The target is a bacterial DUF1492 domain-containing protein: MASAKVLYNLEKTMNTYKELKKKLEMLSMSIIKIRPMDGNNNSKITILDKLLEMDDMLDGLDEKEEMLLRLVYLEGTTFEKASSTIGVSRATAFRMRDRAATKIYEMKGRIYVSMPGCV

The starting design is a 91-residue minibinder: DEDEEELERLKREAKKIKKYAKESSLEKIPEAELGKLLDVVEAVYVDVWEAFQRGDDDDDKEELRALIRMLRRILREIIRRFKRYQRRRRR

Backbone model:
């Protein structure tokens, strides 16, 4: 069972991914090619780097878990439709979300475990 | 039909990128050309992801997933090169 903290982290992570994807799409439109690129290249590289890191993290999940998260949080599909798409019950989809959230929390938590300033 | 043509186009573009990245050694590409390569690889990566999300054939999706992973590795290498160039310029 995933705690509220773990589920909150999942929602925050996937929302951040969605927003970064939107920003990258805007930077990749032809409007950017008309203007000087130095500042925009740094922003684009930073956003792309973060998205690729998140893609690697999601690639570490089970395939159905990854697809579930992408459908629900990135595509905005309901859990009911997403569960049908990946071929599981709605109850199983919620359990899969909980497992995926725990995996993501553990992957990210390794970076934060040694933050001494918070004591 | 349009989806099939799009899939074959994406496969060709990804294959060209893979070949270029292996033959040219990303470490030796000038910064100006690296920026152009980044734009091309990113565009194909986005397109392959979109095709993956629209696809419903398991064989096509497996193939597209392999392309996604390959293109991601190349993109991360290009970004690593850009970060090195940026650090050098600060000095």
């Amino acid at each position: 069972m995933a705690s509220a903290k773990v589920l909150y982290n999942l929602e925050k992570t996937m929302n951040t991914y969605k927003e970064l994807k939107k920003k990258l799409e805007m930077l990749s439109m032809s409007i950017i090619k008309i203007r000087p690129m130095d500042g925009n290249n740094n922003s684009k590289i930073t956003i792309l780097d973060k998205l690729l890191e998140m893609d690697d993290m999601l690639d570490g999940l089970d395939e159905k878990e990854e697809m579930l998260l992408r459908l629900v949080y990135l595509e905005g599909t309901t859990f009911e439709k997403a569960s049908s798409t990946i071929g599981v019950s709605r109850a199983t989809a919620f359990r899969m979300r909980d497992r995926a959230a725990t995996k993501i929390y553990e992957m990210k938590g390794r970076i934060y475990v040694s933050m001494p300033g918070c004591v | 039909d349009e989806d099939e043509e799009e899939l074959e186009r994406l496969k060709r573009e990804a294959k060209k990128i893979k070949k270029y990245a292996k033959e040219s050694s990303l470490e030796k590409i000038p910064e100006a050309e690296l920026g152009k390569l980044l734009d091309v690889v990113e565009a194909v990566y986005v397109d392959v992801w979109e095709a993956f999300q629209r696809g419903d054939d398991d064989d096509d999706k497996e193939e597209l997933r392999a392309l996604i992973r390959m293109l991601r590795r190349i993109l991360r290498e290009i970004i690593r090169r850009f970060k090195r160039y940026q650090r050098r310029r600060r000095r």

The binder's second and third helices face a mostly helical site. There the target offers hydrophobic side chains, including L24, I45, L48 and L52, and an acidic stretch running from D49 to E66. All structures and outcomes described here are computed predictions, and none comes from an experiment. Each step changes the baseline, the best design so far, and residues belong to the binder unless marked as the target's.

## Step 1: L38A+E42I

What happens when L38A+E42I alters helix 2? The pair is expected to reduce affinity. A38 loses the leucine's contact with target I45. I42 still rests on target L24 and L48, but cannot form the glutamate's hydrogen bond to target S28 or salt bridge to target K44. Either change could be responsible.

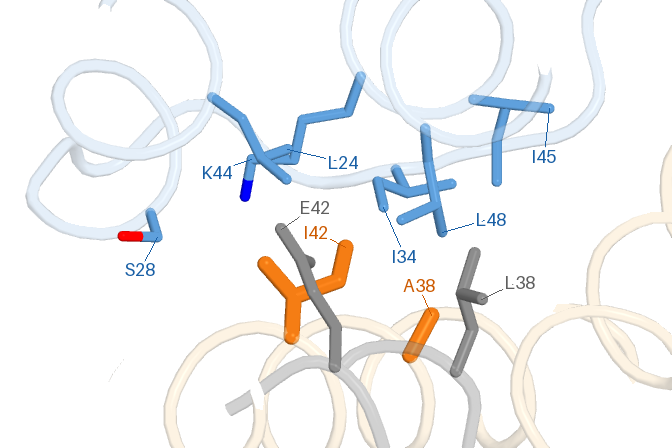
L38A+E42I is shown with old side chains in gray, new ones in orange, and target residues, including L24, S28, K44 and I45, in blue. Only one of the repeated predictions is pictured each time, with dashes for its possible hydrogen bonds; the text counts only contacts that most of the models share.

## Step 2: E42D+R72L

How does E42D+R72L fare? It is expected to reduce affinity sharply. In the baseline, E42 reaches target S28 and K44, while R72 pairs with target D56 and D59. The changes shorten one side chain and remove the other's charge, but the variant cannot be placed reliably, so its contacts are unknown.

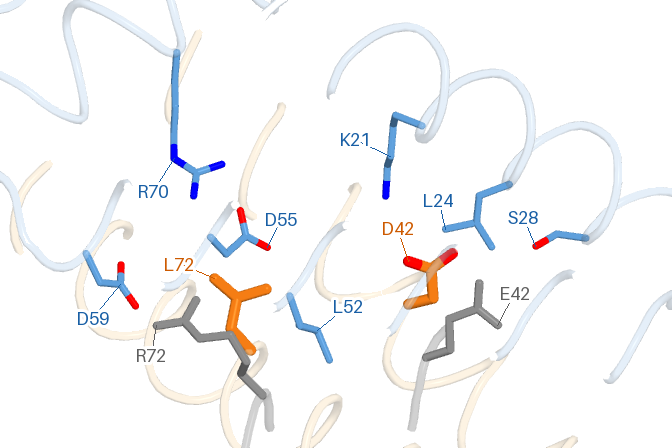
E42D+R72L appears with target L24, S28, L52, D55 and D59.

## Step 3: L38I+R76Y

What does L38I+R76Y do? Predicted affinity stays about level, so the baseline stands. I38 keeps the contact with target I45. Y76 gives up a salt bridge to target D56 but hydrogen-bonds to the backbone of target L52 and E53, which may compensate.

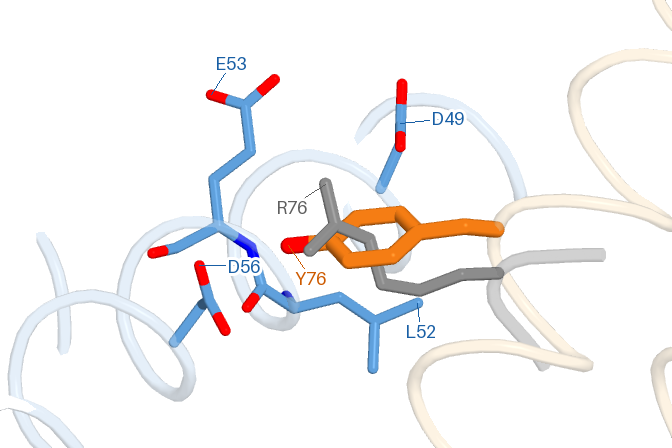
R76Y is drawn beside target D49, L52, E53 and D56.

## Step 4: D39H+R69Q

Where does D39H+R69Q lead? A large reduction in affinity is expected. H39 replaces a salt bridge to target K44 with a hydrogen bond and packing, and Q69 loses the bridge to target D59. Two charge pairs disappear together, so this step cannot separate their costs.

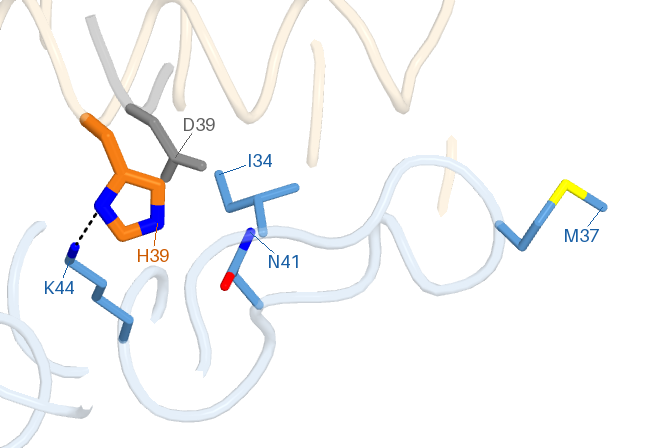
D39H is shown with target I34, M37, N41 and K44.

## Step 5: L38F+E42K

And if the change is L38F+E42K? This is expected to reduce affinity. The binder shifts: F38 meets target I34, P36 and L48, while K42 bonds to the backbone of target I31. Target K44 loses its salt bridges to both D39 and position 42, perhaps because the new lysine repels it.

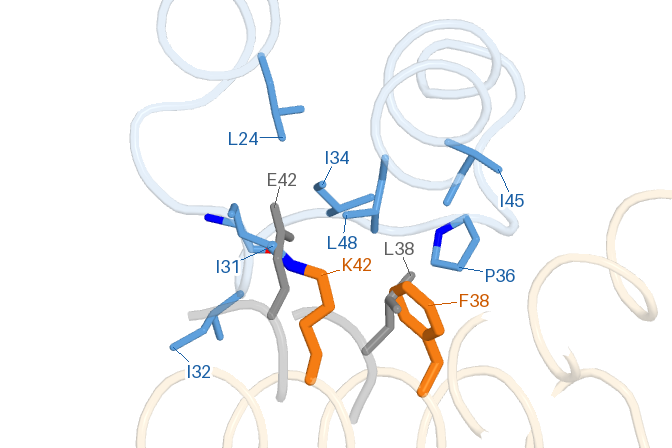
L38F+E42K appears among target I31, I34, P36, I45 and L48.

## Step 6: I79L+K83N

How does I79L+K83N play out in helix 3? Expected affinity is greatly reduced. L79 touches target I45, L48 and D49 just as isoleucine does, while N83 loses the salt bridge to target D49. That is the visible loss, although leucine's different branching could also affect the fit.

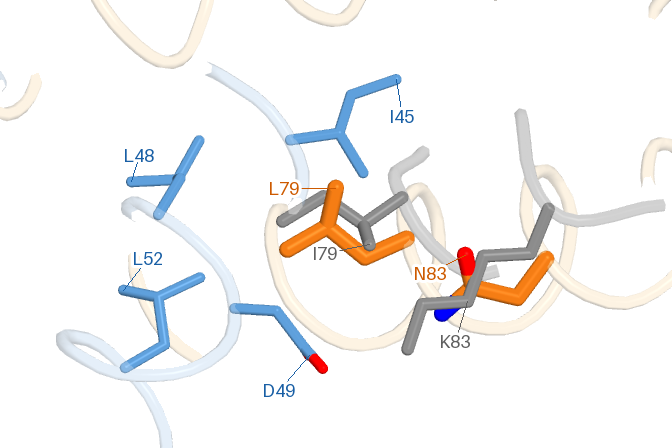
I79L+K83N is drawn with target I45, L48, D49 and L52.

## Step 7: F52A+Q86S

What follows from the smaller side chains of F52A+Q86S? They are expected to reduce affinity, leaving the starting design as the baseline. A52 no longer lies against target M67, and S86 loses the hydrogen bond to target N42. Both are probably too short to reach.

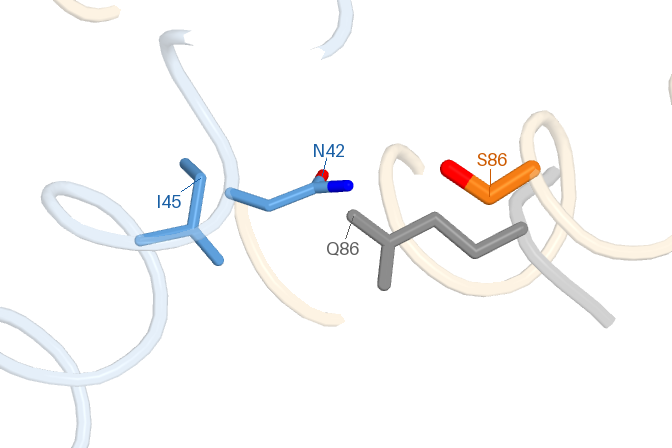
Q86S is shown near target N42 and I45.

## Step 8: W49Q+K61R

What about W49Q+K61R? The pair is expected to enhance affinity and becomes the baseline. W49 leans on target R70, whereas Q49 only grazes target Y17, D55 and R70. K61 hardly reaches the target, but R61 packs against target E63 and M67 and forms a salt bridge with the former. Arginine's broad charged tip plausibly suits this acidic patch, though neither change is tested alone.

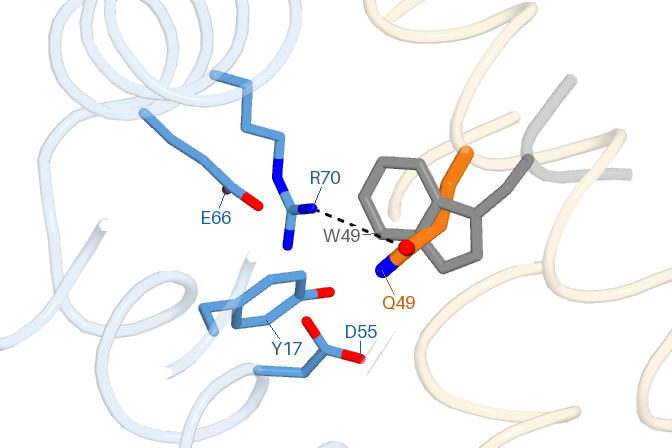
W49Q appears with target Y17, D55, E66 and R70.

## Step 9: Q53F+R91Q

Which way does Q53F+R91Q move the design? It is expected to enhance affinity, and both changes carry forward. F53 gives up the glutamine's hydrogen bond to target E75 and extends its packing from target R70 to E66 and M67. A ring can rest on methionine and on the carbon stems of charged residues. That is the likelier explanation, though unproven, since loop position 91 makes no lasting contact before or after.

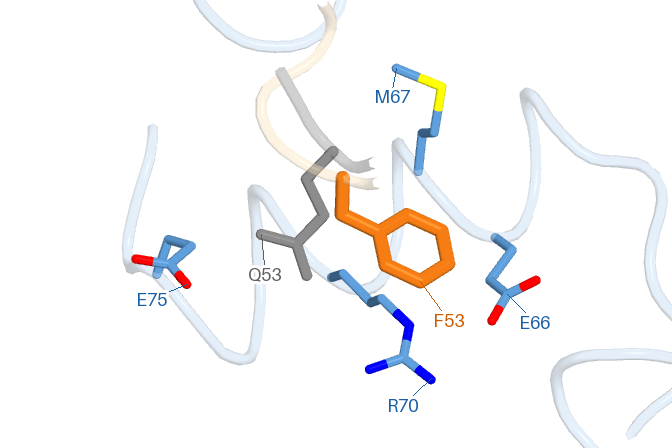
Q53F is drawn with target E66, M67, R70 and E75.

## Step 10: E42A+R76K

What comes of E42A+R76K? Little change in affinity is expected, and neither change is kept. K76 preserves the packing on target L52 and the salt bridge to target D56. A42 loses its links to target L24, S28 and K44, while E50 gains a bridge to target K21. E42 thus seems dispensable in this setting.

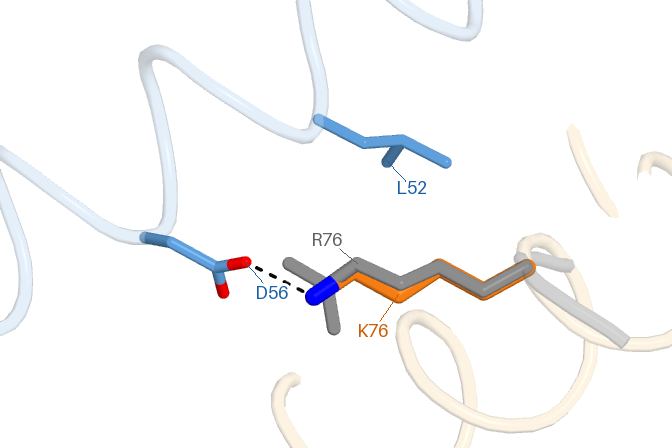
R76K is shown beside target L52 and D56.

## Step 11: V46F

What does V46F do on its own? It is expected to enhance affinity and joins the baseline. Valine makes no consistent contact, whereas phenylalanine reaches target K21, L24 and L48, and Q49 gains a hydrogen bond to target Y17. The larger ring probably covers hydrophobic surface that valine leaves exposed.

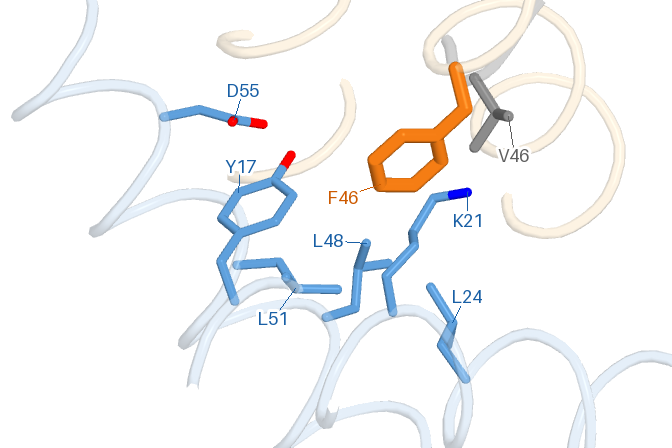
V46F appears among target Y17, K21, L24 and L48.

## Step 12: Y45N+F82Y

How does the design respond to Y45N+F82Y? The pair is expected to reduce affinity steeply. N45 loses both the tyrosine's packing against target L52 and its hydrogen bond to target D55. Y82 still touches target I45 as phenylalanine does, so suspicion falls mainly on position 45.

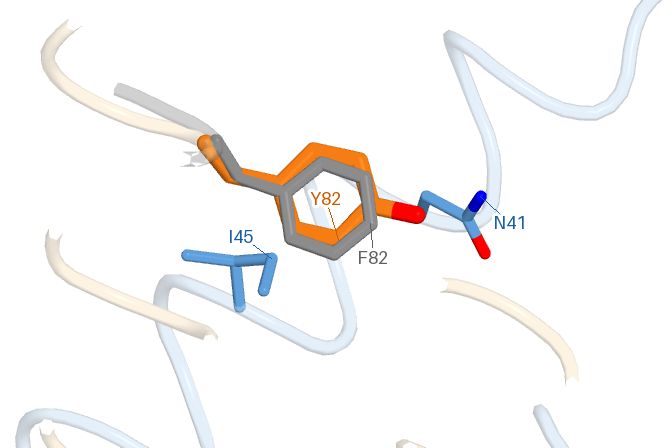
F82Y is drawn near target N41 and I45.

## Step 13: R54L+R69P

What is the effect of R54L+R69P? Predicted affinity hardly moves, and the baseline stays. R54 only brushes target T85, while L54 rests on target E75. P69 drops the salt bridge to target D59, and proline usually strains a helix, although new contacts, such as F46 with target L51, may offset this. The result hints that D39H matters more than R69Q in step 4.

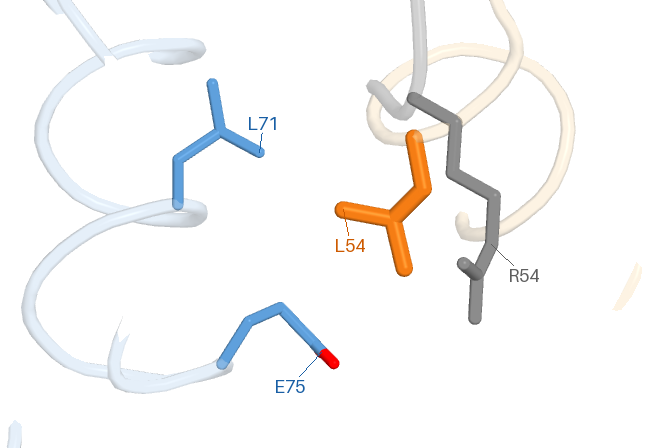
R54L is shown with target L71 and E75.

## Step 14: F82Y+K83A

Where does F82Y+K83A leave the design? Affinity is expected to stay about the same, so the pair is set aside. Y82 keeps the contact with target I45, and A83 loses the bridge to target D49. That bridge therefore seems a poor explanation for step 6, leaving I79L or the asparagine itself as suspects. Tolerance of Y82 also points toward Y45N in step 12.

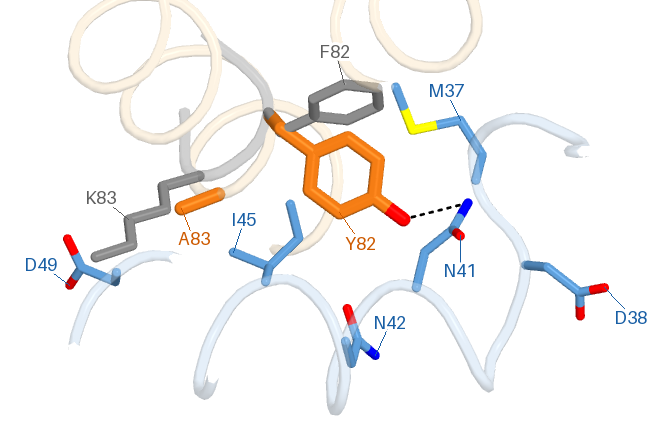
F82Y+K83A appears with target M37, N42, I45 and D49.

## Step 15: E42Q+F53I

How does E42Q+F53I compare? Expected affinity is essentially unchanged, and the baseline holds. Q42 stays against target L24 without the polar links to target S28 and K44. I53 keeps target R70 but trades target E66 and M67 for L71 and E75, suggesting that a branched hydrophobic side chain can serve here too.

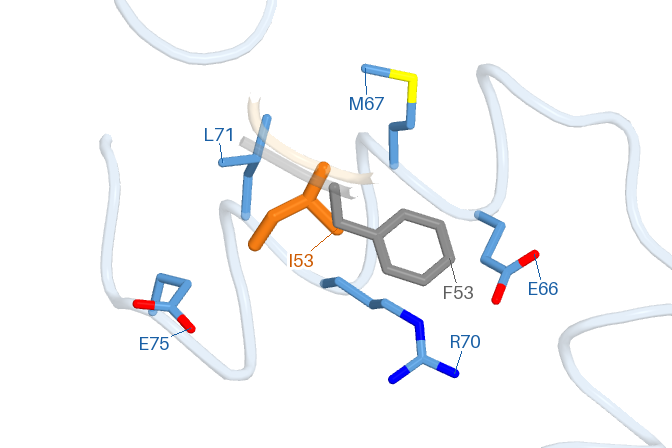
F53I is drawn among target E66, M67, R70, L71 and E75.

## Step 16: Y45R+R61Y

What happens when Y45R+R61Y swaps two side chains? The swap is expected to reduce affinity substantially. R45 loses the contacts with target L52 and D55, and E42 lets go of target L24, S28 and K44. Y61 meets target E63 through packing and a hydrogen bond instead of a salt bridge. Losing Y45 again looks costly, though R61Y may contribute.

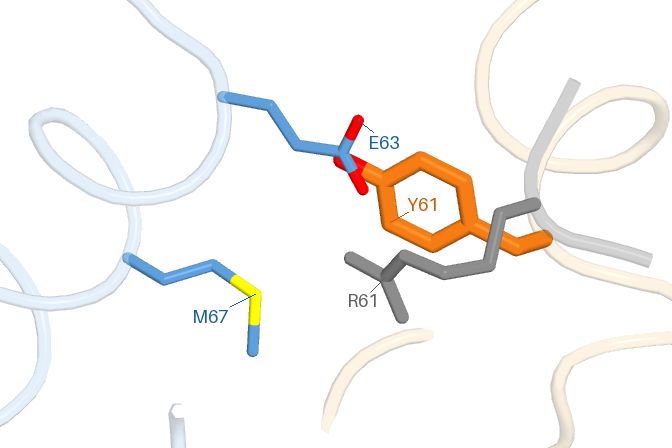
R61Y is shown beside target E63 and M67.

## Step 17: F52Y

What does the hydroxyl added by F52Y bring? No clear shift in affinity is expected, and the change is not kept. Y52 lies against target E63 as phenylalanine does and adds a hydrogen bond to it. That bond may only repay the cost of displacing water.

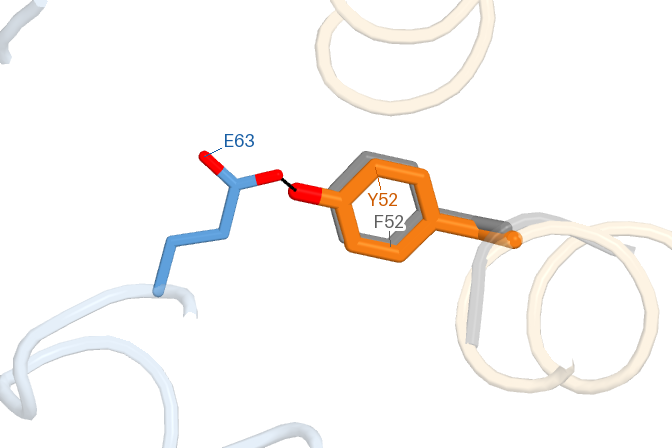
F52Y appears next to target E63.

## The resulting design

The best design carries V46F+W49Q+Q53F+K61R+R91Q. Together these changes are expected to enhance affinity greatly over the start, and the interface is modelled with confidence.

Its sequence is: DEDEEELERLKREAKKIKKYAKESSLEKIPEAELGKLLDVVEAVYFDVQEAFFRGDDDDDREELRALIRMLRRILREIIRRFKRYQRRRRQ

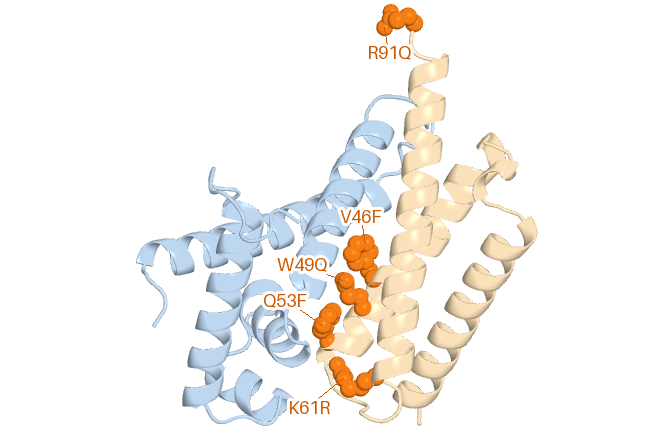
The whole final complex shows the target in pale blue and the binder in pale orange, with side chains that differ from the start as orange spheres.

## What this target wants

The predictions favor large side chains over the target's hydrophobic surface: F46 against target L24 and L48, Y45 on target L52 with a hydrogen bond to target D55, and I79 and an aromatic residue at 82 on target I45. Toward target E63 through R70, they favor a ring at 52 and a bulky hydrophobic residue at 53, with Q49 nearby bonding to target Y17 and D55.

Around this packing, the favored design matches charges. R61, R65, R72 and R76 face target E63, D59 and D56, while D39 pairs with target K33 and K44. Individual salt bridges at 42, 69, 76 and 83 appear dispensable in some combinations.

The predictions argue against replacing Y45, and they counsel caution about removing the charge at 39 or 72, placing lysine at 42, reshaping I79, or shrinking 38, 52 or 86. Each of these warnings is inferred from paired changes.